Side-chain swaps in a nanobody directed at inosine-5-monophosphate dehydrogenase

Target, from the Methylophilus enzyme (possibly a single domain): MLISQIMTPEVIVASPNDTLRSAARTMLEHDLGILPICENDELIGMLSDRDITIRAVARGLSLDDTRISQLLGTEARYVFDDQTVEEAAHEMKQFQIRRLPVLDRENQLVGIISLADIVMTDETAATEALAGISQPA

Starting nanobody: QVQLVESGGGLVQAGGSLRLSCAASGSLSGLLYMGWYRQAPGKQRELVAAIASNGIKLYADSVKGRFTISRDNAKNTVYLQMNSLKPGDTAVYYCNLMLTTPSRDWEYWGQGTQVTVSS

In silico complex, binder last:
């Protein structure tokens, strides 16, 4: 089963030049906890509401003057839409993540695949993904 | 807030059977799965079995054919029937569930119940 068959295909994204306030507003308006960040049609990172809280609010940064690029890490993890659901589950287990951006082979962001998508669809992949849940901190 | 209460653990001879129960209280809106993990001394916690909200049943390879998970939706209770028990099944068994929304997952765990399989 391919990732493209079960992923959420319409993805709301932000630009690295957007302010943190704009990002938080987008999260509020769309009930999102995470946003893919794209520049020149390429995925360059992911921003979470936790990132805003810990990396900006806790440091006293202005939400109106701070840009998303100032909070991004060095590398985003992703999968391709022509990979298998089992490959996505393996990434989730190995890296302890529950949501992955999905690219096509032209490196365009085409969706998000989640643990919930896998658990509801594929027994083998779900078993792999759930095997990674709740490791002691 | 969700609370999970396990029961049914104990001491059993190899080849024997046990049935674990886990009752969930509280709101289960957004339930993704209910299931069981286990942890033997010195080892990491590992998946045993889960049942998804749509009824799909999941089993670790080490227990396939021997364990059966089931759910009573009216009681919000999940059961694990464990047959053909082996000494390697000795562990603390934890009930677990996950609630999910588009943006977040929430996981809940029971206190654990000891299962000991004598050789």
């Amino acid at each position: 089963m391919l990732i493209s068959q079960i992923m959420t295909p319409e993805v709301i994204v932000a630009s690295p030049n957007d302010t943190l306030r704009s990002a938080a507003r987008t999260m509020l308006e769309h009930d999102l906890g995470i946003l893919p960040i794209c520049e020149n049609d390429e995925l360059i990172g992911m921003l979470s509401d936790r990132d805003i809280t810990i990396r900006a609010v806790a440091r006293g940064l202005s939400l109106d003057d701070t840009r998303i690029s100032q909070l991004l890490g060095t590398e985003a993890r992703y999968v391709f839409d022509d990979q298998t659901v089992e490959e996505a589950a393996h990434e989730m287990k190995q890296f302890q993540i529950r949501r992955l951006p999905v690219l096509d082979r032209e490196n365009q962001l085409v969706g998000i695949i989640s643990l919930a998508d896998i658990v509801m669809t594929d027994e083998t992949a779900a078993t792999e993904a759930l095997a990674g849940i709740s490791q002691p901190a | 807030q969700v609370q999970l209460v396990e029961s049914g653990g104990g001491l059993v001879q190899a080849g024997g059977s046990l049935r674990l129960s886990c009752a969930a209280s509280g709101s289960l809106s957004g339930l993704l799965y209910m299931g069981w993990y286990r942890q033997a001394p010195g080892k990491q916690r590992e998946l045993v079995a889960a049942i998804a909200s749509n009824g799909i049943k999941l089993y670790a390879d080490s227990v396939k054919g021997r364990f059966t998970i089931s759910r009573d939706n009216a009681k919000n209770t999940v059961y694990l029937q464990m047959n053909s028990l082996k000494p390697g099944d000795t562990a603390v068994y934890y009930c677990n569930l996950m609630l999910t929304t588009p943006s977040r997952d929430w996981e809940y765990w029971g206190q654990g119940t000891q299962v000991t399989v004598s050789s």

The site on the target comprised a helical surface (Leu115, Ala116, Val119, Met120, Glu123, Ala126, Thr127, Leu130), the tail from Ile133 onward, and a largely charged patch (Asp31, Leu32, Gly33, Asp49, Arg98, Arg99). The nanobody's CDR1, CDR2 and framework faced the helices, while CDR3 reached the charged patch. Residues are numbered sequentially along each chain, without an antibody numbering scheme.

Every structure and every effect on binding was computed, not measured. Each mutant was built from and compared with the baseline, the best design up to that point.

1. L32A, in CDR1, lowered predicted affinity. The binder's leucine had lain against the target's Ala116, Val119 and Met120, but alanine reached only Ala116. The binder's Tyr33 and Thr100 gained contacts, while its Asp105 lost a salt bridge to the target's Arg98. A methyl group was probably too small to cover this hydrophobic patch.

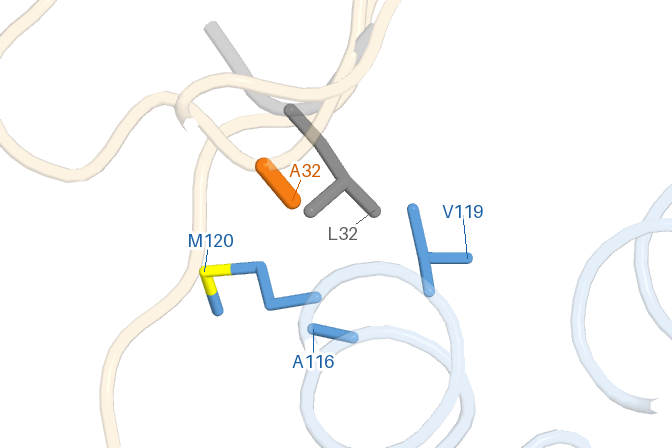
L32A beside the target's Ala116, Val119 and Met120, with the old side chain gray, the new one orange and target residues blue. Throughout, dashed lines are the polar contacts of just the one model drawn; the discussion ignores those that don't recur across predictions.

2. L32F+S103A+R104S came out behind in the prediction. The CDR1 phenylalanine gained the target's Leu115 but lost Met120. In CDR3, Ala103 formed backbone hydrogen bonds with the target's Asp31 and Gly33, whereas Ser104 could not replace arginine's salt bridge to the target's Asp49. The binder's Asp105 again lost its bridge to the target's Arg98. These lost charge pairs were plausible costs, but no single swap could be blamed.

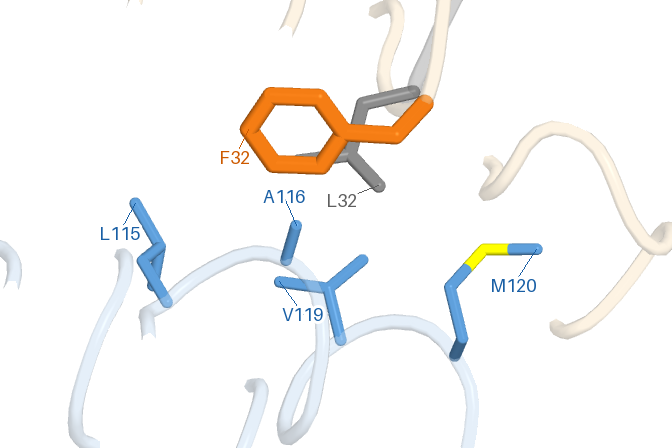
L32F with the target's Leu115, Ala116, Val119 and Met120.

3. With E107L, in CDR3, predicted affinity rose. The glutamate had formed a salt bridge with the target's Arg98; leucine instead rested on the target's Ile133 and Ala137. The binder's Met98 now met the target's Arg98, and its Ser103 and Arg104 gained hydrogen bonds. An exposed salt bridge competes with water, so covering nonpolar surface may have been worth more. This mutant became the baseline.

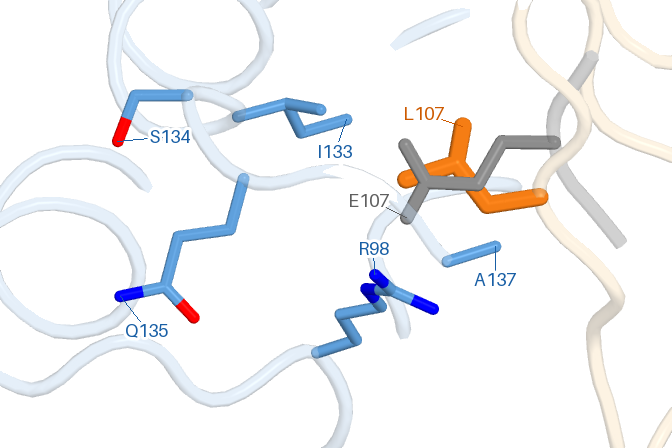
E107L with the target's Arg98, Ile133 and Ala137.

4. M98Y, also in CDR3, fell behind in the prediction. Tyrosine kept methionine's contacts with the target's Arg98 and Leu115, hydrogen-bonded to that arginine and reached Ile133. Despite these and other gains, the binder's Pro102 and Arg104 lost backbone hydrogen bonds to the target's Arg99, and its Asp105 lost the bridge to the target's Arg98. The rigid ring may have unsettled the rest of the loop.

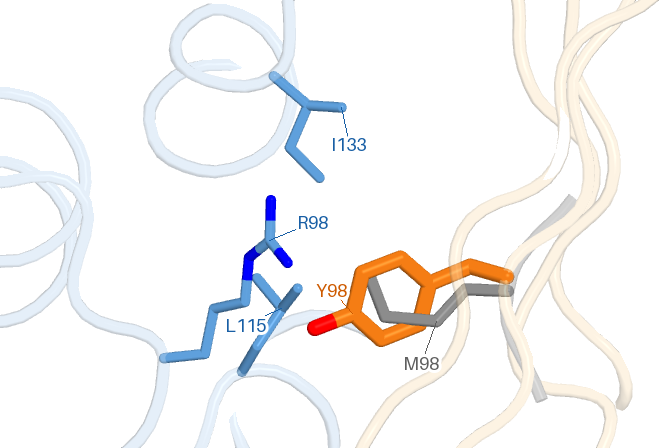
M98Y with the target's Arg98, Leu115 and Ile133.

5. S53D, in CDR2, left predicted affinity essentially unchanged. Serine and aspartate both merely grazed the target's Met120, so the new charge probably remained in solvent. Two contacts lost elsewhere had no evident cost, and the swap was not kept.

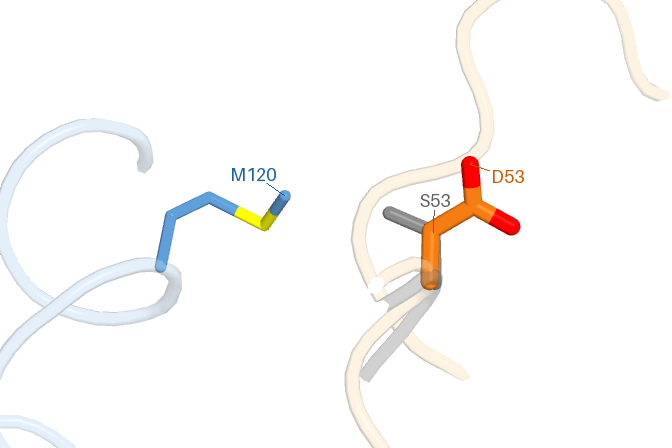
S53D near the target's Met120.

6. Predicted affinity fell sharply with N96Y, at the base of CDR3. The asparagine had only brushed the target's Ile133, and the mutant could not be placed reliably on the target. There may have been no room for a ring, since a lightly touching residue can still occupy a tight space.

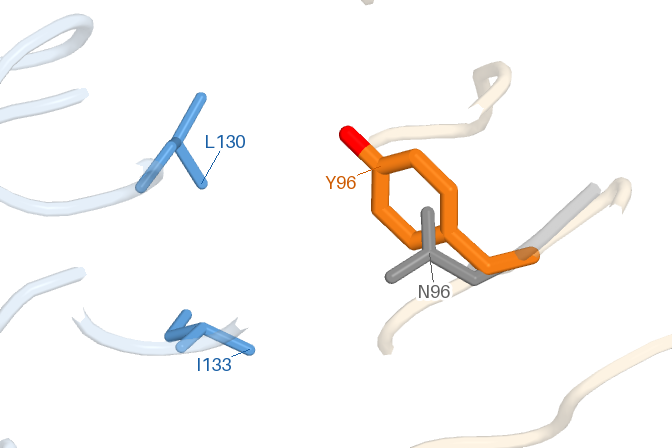
N96Y with the target's Leu130 and Ile133.

7. Y33F, in CDR1, came out level in the prediction. Both rings lay against the target's Leu130 and Ile133, suggesting that the ring made the contact and the hydroxyl added little. The baseline kept tyrosine.

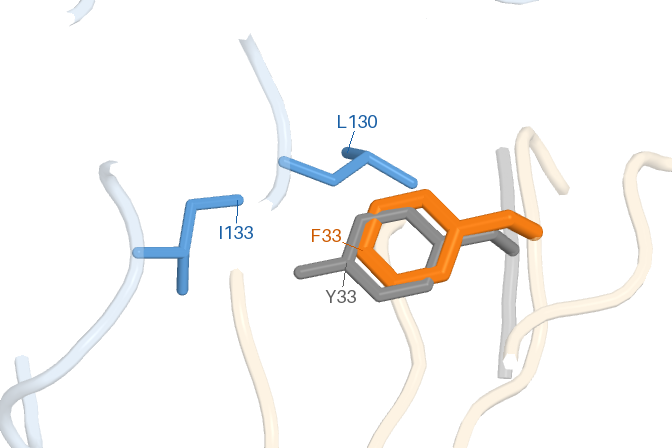
Y33F with the target's Leu130 and Ile133.

8. A52E, in CDR2, came out far behind in the prediction. Alanine had sat just within reach of the target's Val119, and glutamate yielded no dependable model of the complex. A likely reason was the cost of forcing a longer, charged side chain against a nonpolar surface.

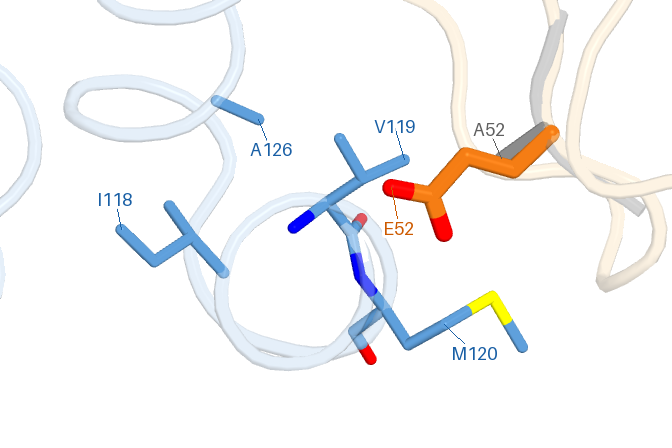
A52E, overlaid on the baseline pose, with the target's Ile118, Val119, Met120 and Ala126.

9. Y108F, in CDR3, made no appreciable difference to predicted affinity. Neither ring had a consistent contact with the target, although the binder's Trp109 lost a hydrogen bond to the backbone of the target's Gln135. The baseline stood.

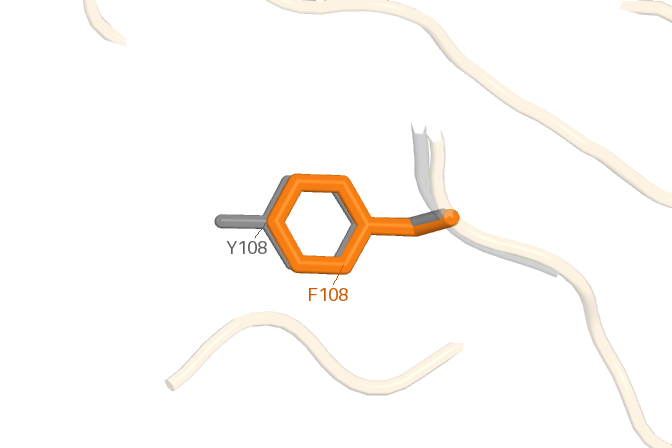
Y108F, with no target residue near enough to be drawn.

10. For A50W+M98K+S103Y, predicted affinity fell steeply. Before the swaps, CDR2's Ala50 had skimmed the target's Leu130, CDR3's Met98 had met the target's Arg98 and Leu115, and its Ser103 had touched the target's Asp31 and Leu32. Afterward, no pose was trustworthy. Crowding by tryptophan or repulsion between lysine and the target's Arg98 was conceivable, but this mutant could not separate the causes.

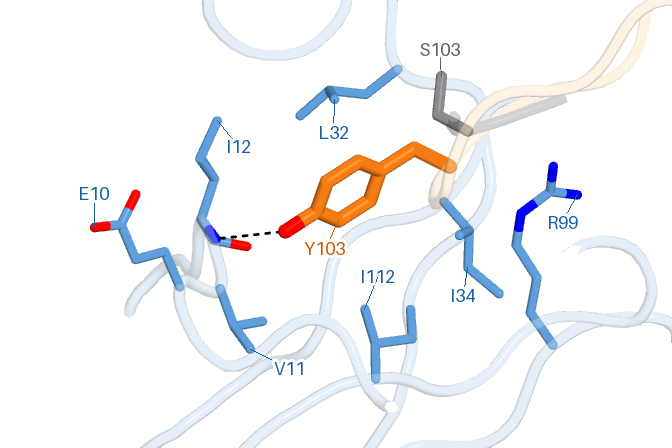
S103Y, one of the three swaps, with target residues including Glu10, Leu32 and Arg99.

11. S103Y alone finished about even in the prediction and was not kept. Tyrosine preserved contact with the target's Leu32 and moved its hydrogen bond from the backbone of the target's Asp31 to that of Glu10. This tolerance pointed to A50W, M98K or the combination as the cause of the previous fall.

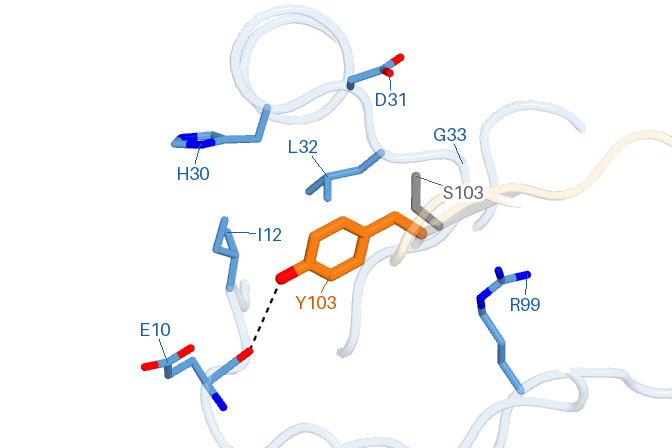
S103Y with the target's Glu10, Asp31 and Leu32.

12. S103G came out ahead in the prediction. Serine's contacts with the target's Asp31 and Leu32 gave way to a backbone-to-backbone hydrogen bond with the target's Gly33. Glycine can adopt backbone angles unfavorable to serine or tyrosine, which may have let CDR3 settle more comfortably. Although the binder's Trp109 lost its bond to the target's Gln135, this mutant became the baseline.

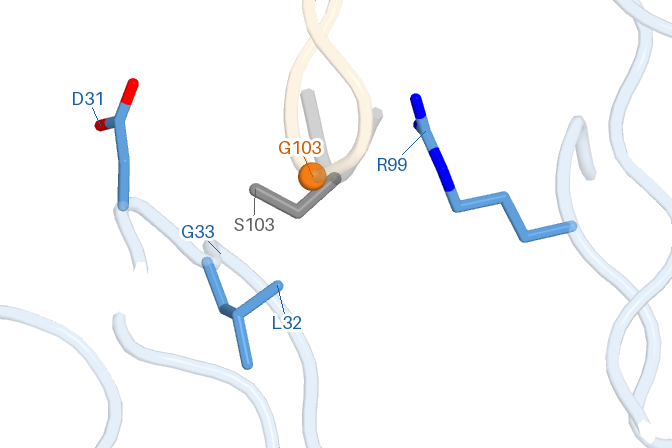
S103G with the target's Asp31, Leu32, Gly33 and Arg99.

13. Predicted affinity held steady with A52V+I56V+L107E. In CDR2, Val52 made fuller contact with the target's Val119, and Val56 stayed against its Glu123. Glu107 gave up the target's Ile133 and restored the bridge to its Arg98, which the binder's Met98 and Asp105 both released. Since leucine had earlier beaten glutamate here, the CDR2 swaps may have offset a loss. None of the three was carried forward.

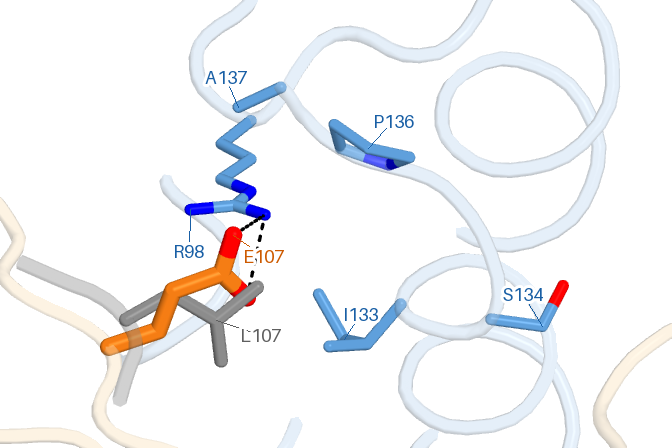
L107E with the target's Arg98, Ile133 and Ala137.

14. K57R, in CDR2, tied with the baseline in the prediction and was set aside. Both basic side chains stayed at the margin of the target's Glu123, and neither formed a salt bridge.

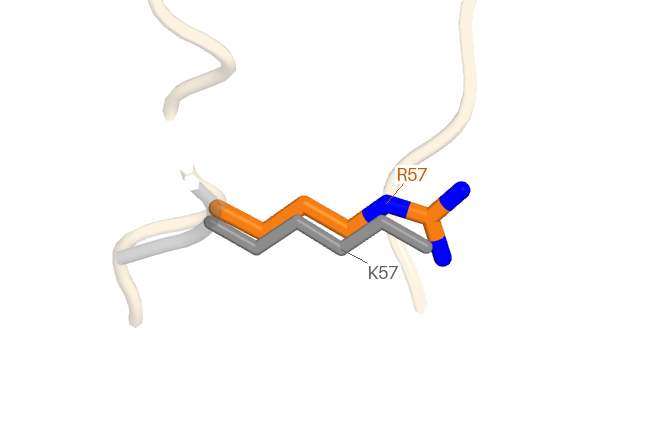
K57R, with no target residue close enough to appear.

15. T100S, in CDR3, scarcely moved predicted affinity. Either residue only brushed the target's Arg99 and Ala116, so the methyl group apparently mattered little, even though the binder's Arg104 lost contact with the target's Leu32. Threonine was retained.

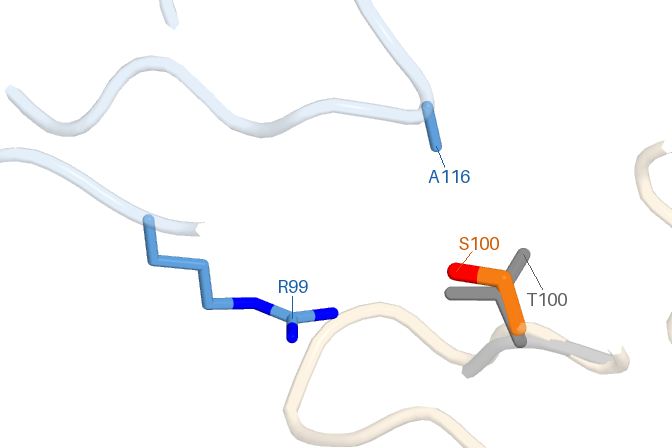
T100S with the target's Arg99 and Ala116.

16. A52V+I56T+W106Y raised predicted affinity. Val52 again fitted against the target's Val119, and Thr56 kept contact with its Glu123, where a polar side chain may have suited better than isoleucine. CDR3's Tyr106 grazed the target's Asp31, whereas tryptophan had made no lasting contact. The binder's Asp105 gained contact with the target's Arg98, and its Leu47 left the target's Thr127. No swap was tested alone, so the gain belonged to the set, which was carried forward.

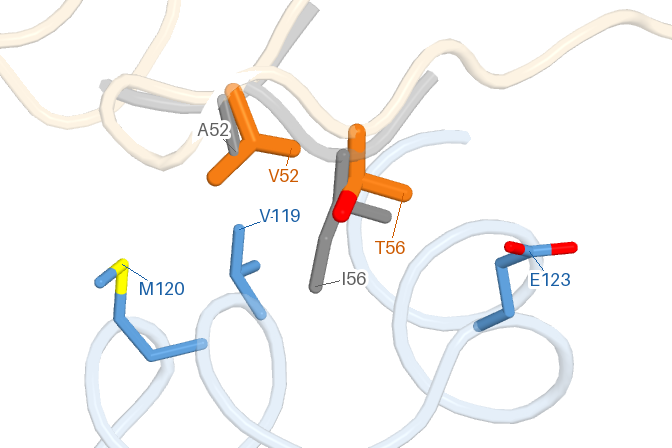
A52V+I56T with the target's Val119, Met120 and Glu123.

This last mutant was the best overall. It carried A52V+I56T+S103G+W106Y+E107L, had a confidently modelled interface and came out far ahead of the starting nanobody in the prediction.

Final nanobody: QVQLVESGGGLVQAGGSLRLSCAASGSLSGLLYMGWYRQAPGKQRELVAAIVSNGTKLYADSVKGRFTISRDNAKNTVYLQMNSLKPGDTAVYYCNLMLTTPGRDYLYWGQGTQVTVSS

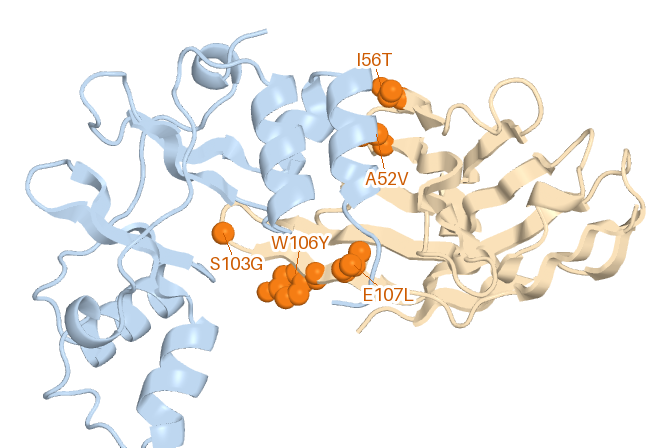
The final complex, with the target pale blue, the binder pale orange and side chains that differ from the start as orange spheres.

Against this target, the predictions favored well-fitted nonpolar side chains along the helices and tail. On the binder, that meant leucine at 32 over the target's Ala116, Val119 and Met120, an aromatic ring at 33 on Leu130, methionine at 98 by Leu115, and leucine at 107 on Ile133. Valine at 52 and threonine at 56 were favored as part of a set. The framework also contributed, with Tyr37 bonding to the backbone of the target's Leu130 and Trp109 lying along the tail.

At the charged patch, the predictions favored a CDR3 with glycine at 103 and backbone hydrogen bonds from 101 and 102 to the target's Arg99. The best design also paired its Arg104 with the target's Asp31 and Asp49, and its Asp105 with the target's Arg99. Modest swaps at binder positions 53, 57, 100 and 108 offered no predicted gain. The predictions argued against shrinking the binder's Leu32, placing tyrosine at 96 or 98, introducing glutamate at 52, or combining tryptophan at 50 with lysine at 98.